# Shaping a minibinder for a bacterial response regulator

The binder covers a surface of a bacterial response regulator where a short hydrophobic strand lies between two helices, with charged residues around the rim.

Target sequence: MAGAGERRRVVVVDDSAVQCAAWRELLERRYPGRARVETYTDPRRAVEELGPDIHLMLLDWEMPELDGRQVLEAARERGVNLKRVIVTSSHPASELHEVFDGTGVLAVIEKAEPEQQAAFMLILDSIMKR

Starting minibinder, 87 residues: MEEEEEEDEKIIFELFSALKDNKVPSVEELKEIVKRITGKNKKHYYIIVALIEVIVDLIEDGDDELKEEAIEVLRELLRKAVKKDKN

Computed backbone of the complex, before any changes:
Amino acid sequence: MAGAGERRRVVVVDDSAVQCAAWRELLERRYPGRARVETYTDPRRAVEELGPDIHLMLLDWEMPELDGRQVLEAARERGVNLKRVIVTSSHPASELHEVFDGTGVLAVIEKAEPEQQAAFMLILDSIMKR
Amino acid sequence: MEEEEEEDEKIIFELFSALKDNKVPSVEELKEIVKRITGKNKKHYYIIVALIEVIVDLIEDGDDELKEEAIEVLRELLRKAVKKDKN
Repeated sequence: MAGAGERRRVVVVDDSAVQCAAWRELLERRYPGRARVETYTDPRRAVEELGPDIHLMLLDWEMPELDGRQVLEAARERGVNLKRVIVTSSHPASELHEVFDGTGVLAVIEKAEPEQQAAFMLILDSIMKR
Repeated sequence: MEEEEEEDEKIIFELFSALKDNKVPSVEELKEIVKRITGKNKKHYYIIVALIEVIVDLIEDGDDELKEEAIEVLRELLRKAVKKDKN
């Protein structure tokens, strides 16, 4: 199908199975044959699979067992390029300002914020075209 | 004198002029400009910074068509983030 080295490894970590399915549907429909999407509803399983080959990571910030901060630290330790990490939140990103100042993550978005959608899609397109 | 709103508009104009001329502000200047523009409504801060970084990459790649599209999206997002007559 796609060449062996051409599919981008995309990791979604979100404890909502519905949200994971929504992200998978978006990514596979928008980038057919270009995204190898892995979803994890259990962040403890996700951290075992993190590595420098992750091209894009969508990380939910508010998870009950391992919060997104702990997953992000594990990602850094395992060599994930944090400029390829987008943090998602159901709360306003302004409440998370101090947390992300200095982390190097690519963006912080509100999951269903319509005002951010056009910018978010351009950011995704830019990452997936590299 | 209520010049602060006028100063924000001037800063925004100068930012877009620079980006259209393929001139990249320093990372420190970008963060300060975005922090000032988003002011009380910080919910767009990170996605605006990310979009500007995309535009910088497009300048380096010479992709003028996608750059202009990204600049238009940035303009719309900044218009919504500027604190002026919020409904």

Binder helix 3 lies along the target strand, Ala107 to Ile109, while helix 4 rests on the target helix bearing Ala119 and Leu122. All structures and outcomes here come from computation, not from an assay. Each variant is built on the current lead, the best design so far, and substitutions always refer to the binder.

## 1. Lys35 to Glu, Lys43 to Arg, Glu69 to Gln, Ala70 to Pro

When these substitutions enter the starting design, predicted binding is greatly weakened. Lys43 originally forms a salt bridge with target Glu113, and Glu69 rests on target Leu122, but the variant cannot be placed reliably. Proline may disrupt helix 4, though its effect is not isolated.

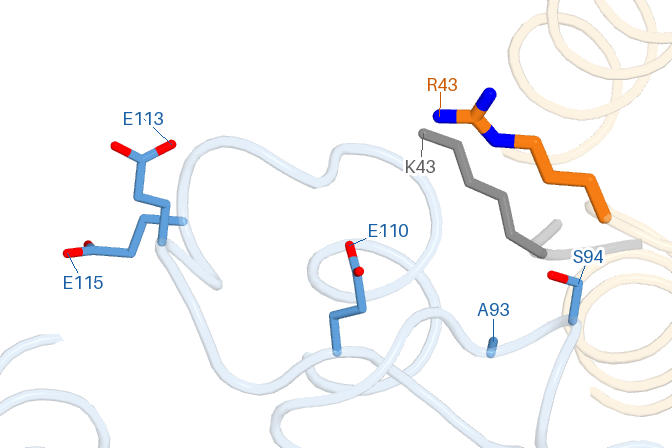
Lys43 to Arg near target Glu113 and Glu115, with the old side chain gray, the new one orange and target residues blue. The close-ups each come from a single predicted structure, whose polar contacts are dashed; the text follows the consensus of the predictions, so the two can differ.

## 2. Ile47 to Thr, Glu53 to Asp, Ala70 to Gln, Val73 to Glu

This set seems to hurt modelled binding badly, leaving no dependable arrangement. In the current lead, Ile47 nestles among target Ile109, Gln116, Ala119 and Phe120, and Val73 meets target Ala118, Ala119 and Leu122. Polar or charged replacements probably suit these largely hydrophobic sites poorly.

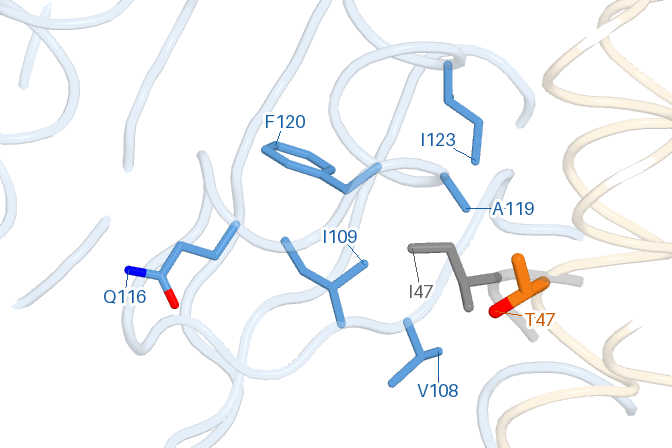
Ile47 to Thr among target Ile109, Gln116, Ala119 and Phe120.

## 3. Tyr45 to Trp, Ala50 to Leu

This variant is expected to bind far more weakly than the current lead. Tyr45 normally leans on target His97 and Ala50 on target Ala107. Both replacements are bulkier and may hold helix 3 away, but the new contacts are too uncertain to tell.

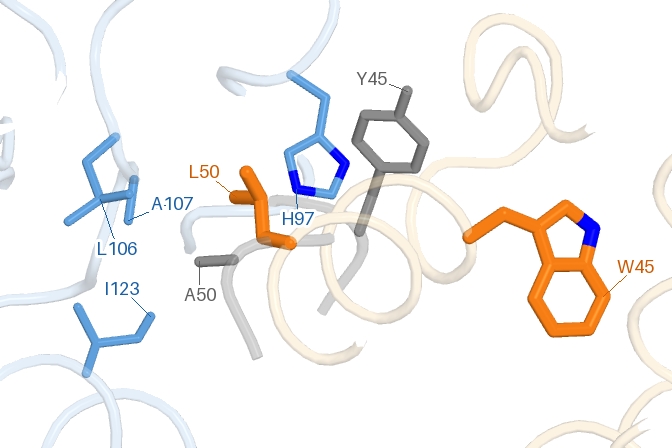
Ala50 to Leu and Tyr45 to Trp with target His97 and Ala107.

## 4. Tyr46 to His, Ala50 to Ile

In this binder, the pair reduces predicted binding. His46 keeps a hydrogen bond to target His97 but loses tyrosine's bond to that residue's backbone and its packing against target Phe100 and Val108. Ile50 reaches target Leu106 and Ile123, yet Ile47 leaves target Phe120. The added bulk apparently fails to repay these losses.

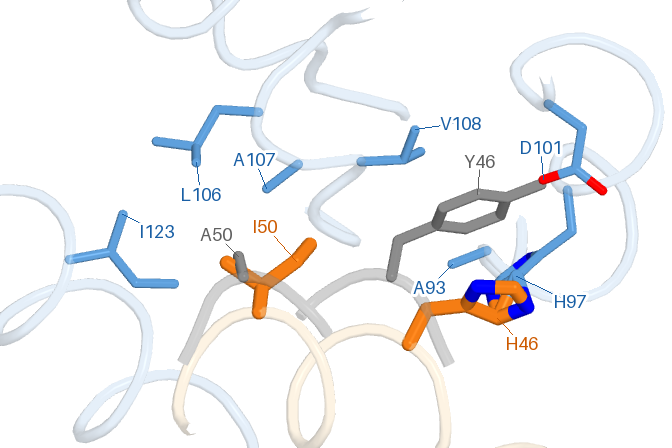
Tyr46 to His and Ala50 to Ile with target His97, Leu106, Ala107 and Ile123.

## 5. Glu53 to Phe, Leu77 to Ile

The predicted call here is sharply reduced binding. Both positions only graze the target, before and after. The binder shifts, however, separating Lys43 from its salt bridge with target Glu113 and His44 from target Glu115. The local contacts do not explain the shift.

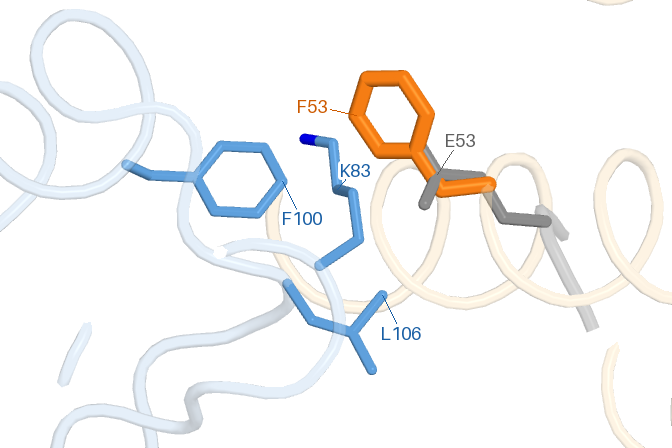
Glu53 to Phe near target Lys83 and Leu106.

## 6. Tyr46 to Leu, Asp57 to Glu

Modelling places this variant above the current lead, and both substitutions are carried forward. Leu46 gives up tyrosine's hydrogen bonds but still fits against target His97, Phe100 and Val108, suggesting that hydrophobic fit matters more here. The longer Glu57 preserves the salt bridge to target Arg130, which binder Asp61 now joins. Neither substitution can be credited alone.

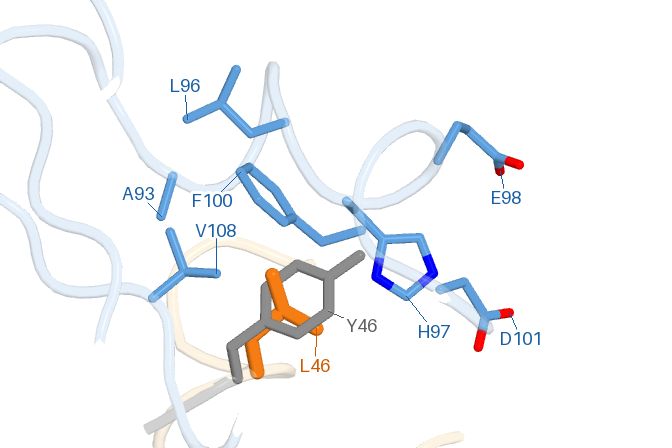
Tyr46 to Leu beside target His97, Phe100 and Val108.

## 7. Leu46 to Phe, Glu53 to Ala, Val54 to Gly, Glu69 to Asn

When these are introduced, predicted binding falls steeply and no convincing complex forms. Ala53 cannot keep glutamate's salt bridge to target Lys83. Gly54 removes the side chain that covers target Ile123 and may also loosen helix 3.

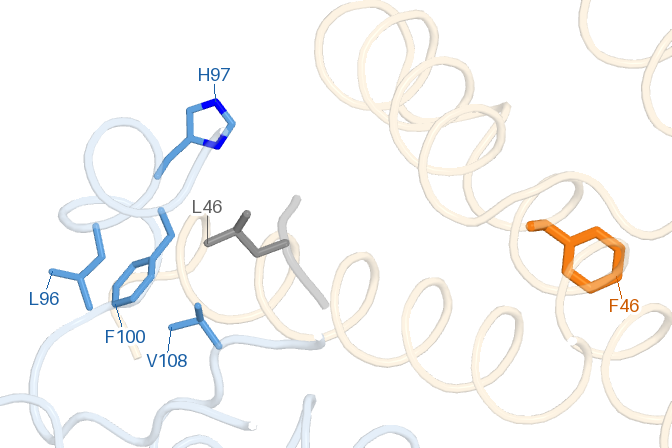
Leu46 to Phe, overlaid on the earlier pose, near target His97, Phe100 and Val108.

## 8. His44 to Asn, Lys84 to Arg

This pair seems to hurt computed binding. Asn44 retains hydrogen bonds to target Glu115 and Gln116 but lacks the ring's packing against target Glu113 and Gln116. Arg84 drops lysine's salt bridge to target Glu115. Similar polarity, it appears, does not guarantee similar contacts.

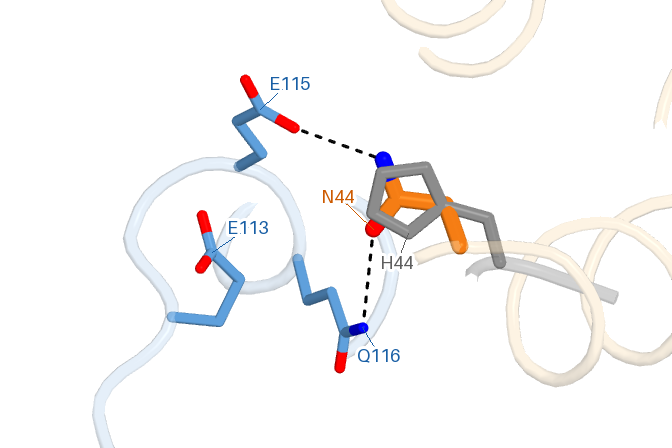
His44 to Asn beside target Glu113, Glu115 and Gln116.

## 9. Lys43 to Ser, Leu58 to Phe, Glu69 to Ala, Val73 to Ile

Much weaker binding than the current lead's is expected, and the binder's position becomes uncertain. Serine cannot replace the salt bridges from Lys43 to target Glu113 and Glu115. Isoleucine may also crowd valine's seat against target Ala118, Ala119 and Leu122.

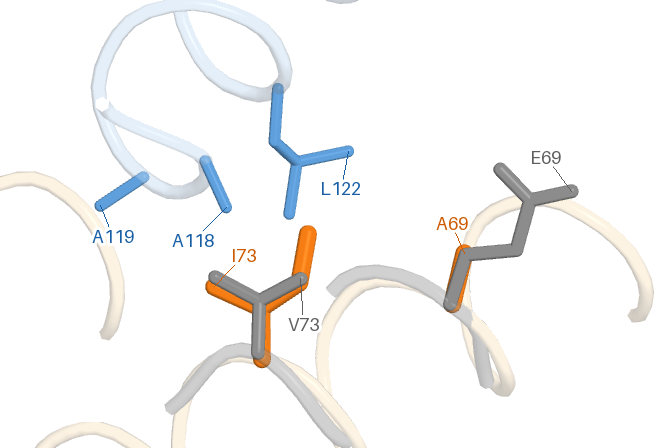
Val73 to Ile and Glu69 to Ala with target Ala118, Ala119 and Leu122.

## 10. Val54 to Ser, Glu57 to Asp

Together these greatly reduce predicted binding, with no trustworthy placement. Serine puts a hydroxyl where valine meets target Ile123, and aspartate shortens the reach toward target Arg130. Because Asp57 makes that salt bridge in the starting design, the loss of valine is the likelier cause.

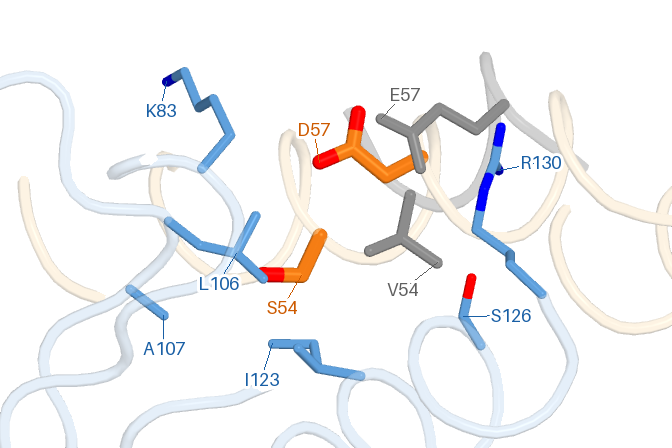
Val54 to Ser and Glu57 to Asp, overlaid on the earlier pose, near target Ile123 and Arg130.

## 11. Lys43 to Asn, Leu46 to Val

The prediction for this pair is reduced binding. Asn43 trades salt bridges with target Glu113 and Glu115 for a backbone hydrogen bond to target Gln116. Val46 keeps leucine's partners, but Ile47 loses target Ile109. Both lost charge and looser packing may contribute.

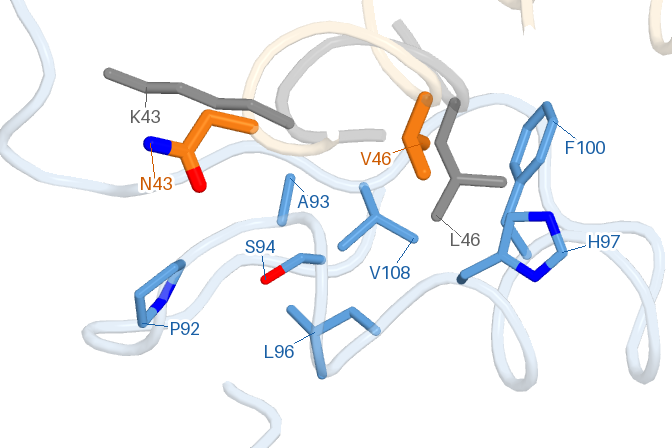
Leu46 to Val and Lys43 to Asn with target Ala93, His97, Phe100 and Val108.

## 12. Glu57 to Arg, Asp61 to Gly, Leu77 to Ile, Lys80 to Leu

Computation puts this variant far below the current lead, without a reliable complex. Glu57 and Asp61 both pair with target Arg130, so reversing one charge and deleting the other plausibly turns attraction into repulsion. Leu80 also removes a positive charge beside target Glu115.

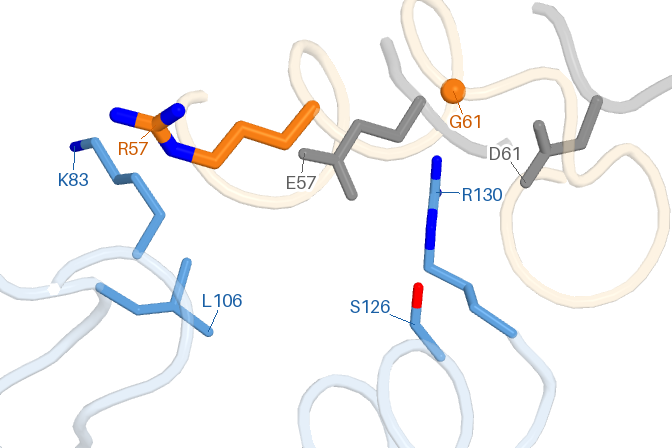
Glu57 to Arg and Asp61 to Gly, overlaid on the earlier pose, near target Lys83 and Arg130.

## 13. Glu32 to Lys, Lys35 to Glu, Ala50 to Gly, Lys84 to Arg

When these enter the current lead, predicted binding improves, and all are carried forward. Where alanine presses on target Ala107, Gly50 only brushes the surface. Meanwhile Ile47 gains target Phe120, Val54 gains target Leu106 and Ala70 gains target Leu122, so removing a methyl group may let the helices settle closer. Positions 32 and 35 make no lasting target contact, and Arg84 loses the bridge to target Glu115, but glycine's contribution is not isolated.

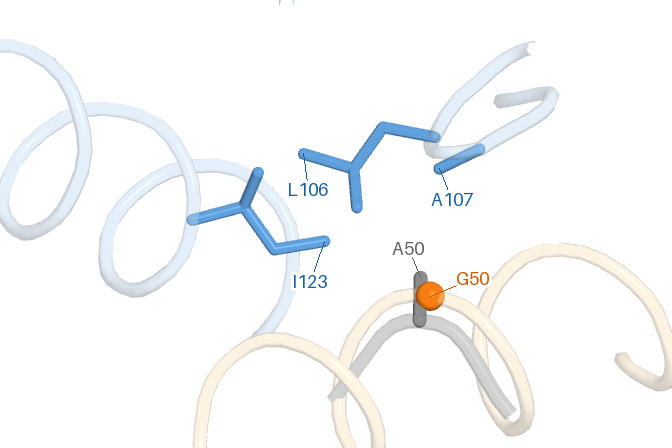
Ala50 to Gly opposite target Leu106, Ala107 and Ile123.

## 14. Glu53 to Asp, Glu57 to Gln, Asp61 to Gln, Asp63 to Leu

This set seems to hurt modelled binding. Asp53 still pairs with target Lys83, but the neutral replacements give up salt bridges to target Arg84, Lys129 and Arg130. Gln57 hydrogen-bonds to target Arg130 and Leu63 rests against it, apparently a poor exchange for complementary charge.

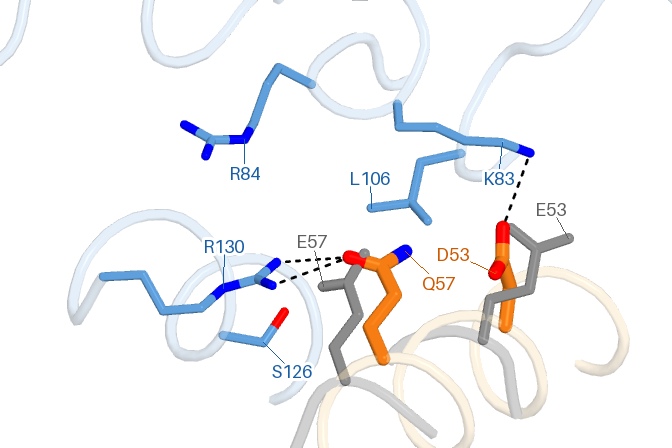
Glu53 to Asp and Glu57 to Gln near target Lys83, Arg84 and Arg130.

## 15. Arg36 to Glu, Val54 to Ile

This variant is expected to bind about as well as the current lead, which stays. Ile54 keeps valine's contacts with target Leu106 and Ile123 and adds target Ser126, suggesting room for a slightly larger hydrophobic group. Position 36 has no persistent target contact either way.

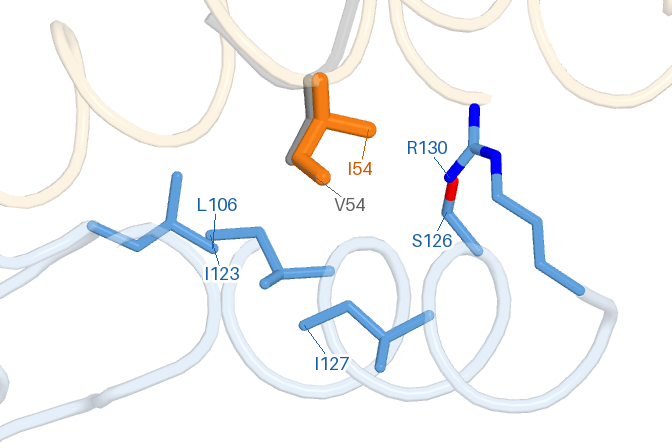
Val54 to Ile beside target Leu106, Ile123 and Ser126.

## 16. Lys43 to Arg, Leu66 to Ile, Glu69 to Tyr, Val73 to Ile

In this binder, the combination severely reduces predicted binding and leaves its docking unresolved. In the current lead, Lys43 pairs with target Glu115, while Leu66 and Val73 flank target Leu122 and Glu69 skims it. Altered branching and added bulk may crowd that face of helix 4.

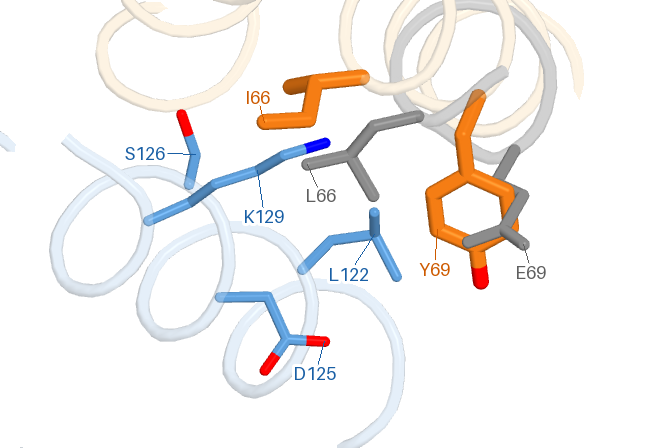
Leu66 to Ile and Glu69 to Tyr, overlaid on the earlier pose, near target Leu122 and Ser126.

## 17. Lys42 to Arg, Leu46 to Phe, Gly50 to Ala, Glu69 to Pro

The predicted call is a large loss of binding. Phe46 occupies much the same patch as leucine and Ala50 regains target Ala107, but Arg42 lacks lysine's packing against target Ser94 and His97. Leu66 and Ala70 both leave target Leu122, consistent with proline distorting helix 4.

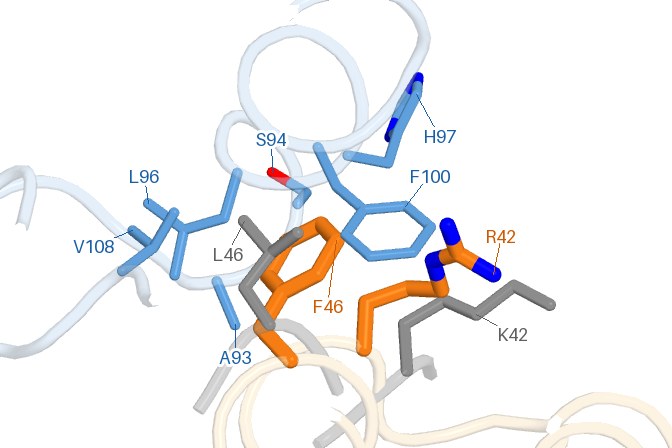
Leu46 to Phe and Lys42 to Arg with target Ser94, His97 and Phe100.

## 18. Ser17 to Glu, Asn41 to Ile, Leu46 to Tyr, Arg75 to Lys

Modelling ranks this variant below the current lead. Tyr46 adds hydrogen bonds to target His97 and Asp101, yet Val54 loses target Leu106 and Ala70 loses target Leu122. The other substituted positions make little or no contact, so the larger ring may be unsettling the packing elsewhere.

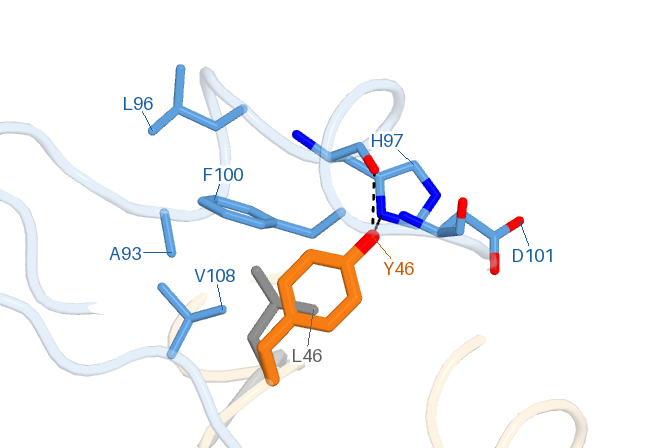
Leu46 to Tyr beside target His97, Phe100 and Asp101.

## 19. Lys43 to Asp, Ile47 to Val

When this pair is introduced, predicted binding is greatly weakened and the binder shifts. Position 43 abandons target Glu115 for target Ala93 and Ser94, plausibly through charge repulsion. The smaller Val47 leaves isoleucine's pocket around target Ile109 and Phe120 and meets target Leu96 and Glu110.

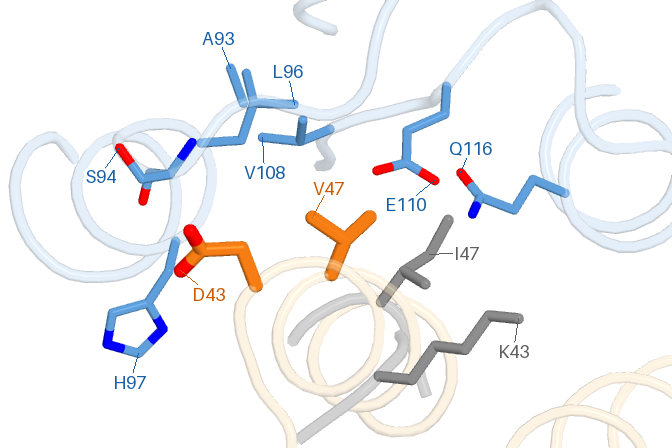
Ile47 to Val and Lys43 to Asp, with the old binder overlaid on the new pose, near target Ala93, Ser94, Leu96 and Glu110.

## The resulting design

Variant 13 is the overall best, with predicted binding far better than the start. It carries Glu32 to Lys, Lys35 to Glu, Tyr46 to Leu, Ala50 to Gly, Asp57 to Glu and Lys84 to Arg.

Final sequence: MEEEEEEDEKIIFELFSALKDNKVPSVEELKKIVERITGKNKKHYLIIVGLIEVIVELIEDGDDELKEEAIEVLRELLRKAVKRDKN

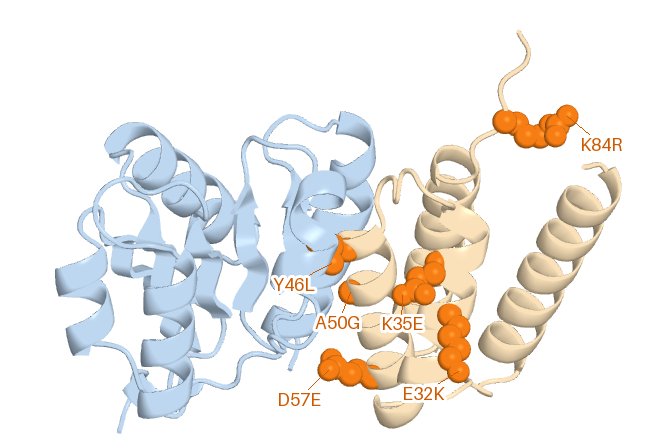
The final complex, with the target pale blue, the binder pale orange and side chains that differ from the start as orange spheres.

## What this target wants

The predictions favor a close-fitting aliphatic centre: Leu46 against target His97, Phe100 and Val108, Ile47 by target Ile109 and Phe120, a tiny residue at 50, and valine or isoleucine at 54. On helix 4, they favor Leu66, Ala70 and Val73 around target Leu122.

At the rim, they favor complementary charge and hydrogen bonding. Lys43 and His44 suit target Glu113, Glu115 and Gln116, while acidic residues at binder positions 53, 57, 61 and 63 suit target Lys83, Arg84, Lys129 and Arg130.

Because substitutions come in groups, each preference is an inference. With that caution, the predictions argue against rings at 46, bulk at 50, polar residues at 47, 54 or 73, proline within helix 4, and removing or reversing the charges at 43 and along the acidic face of helix 3.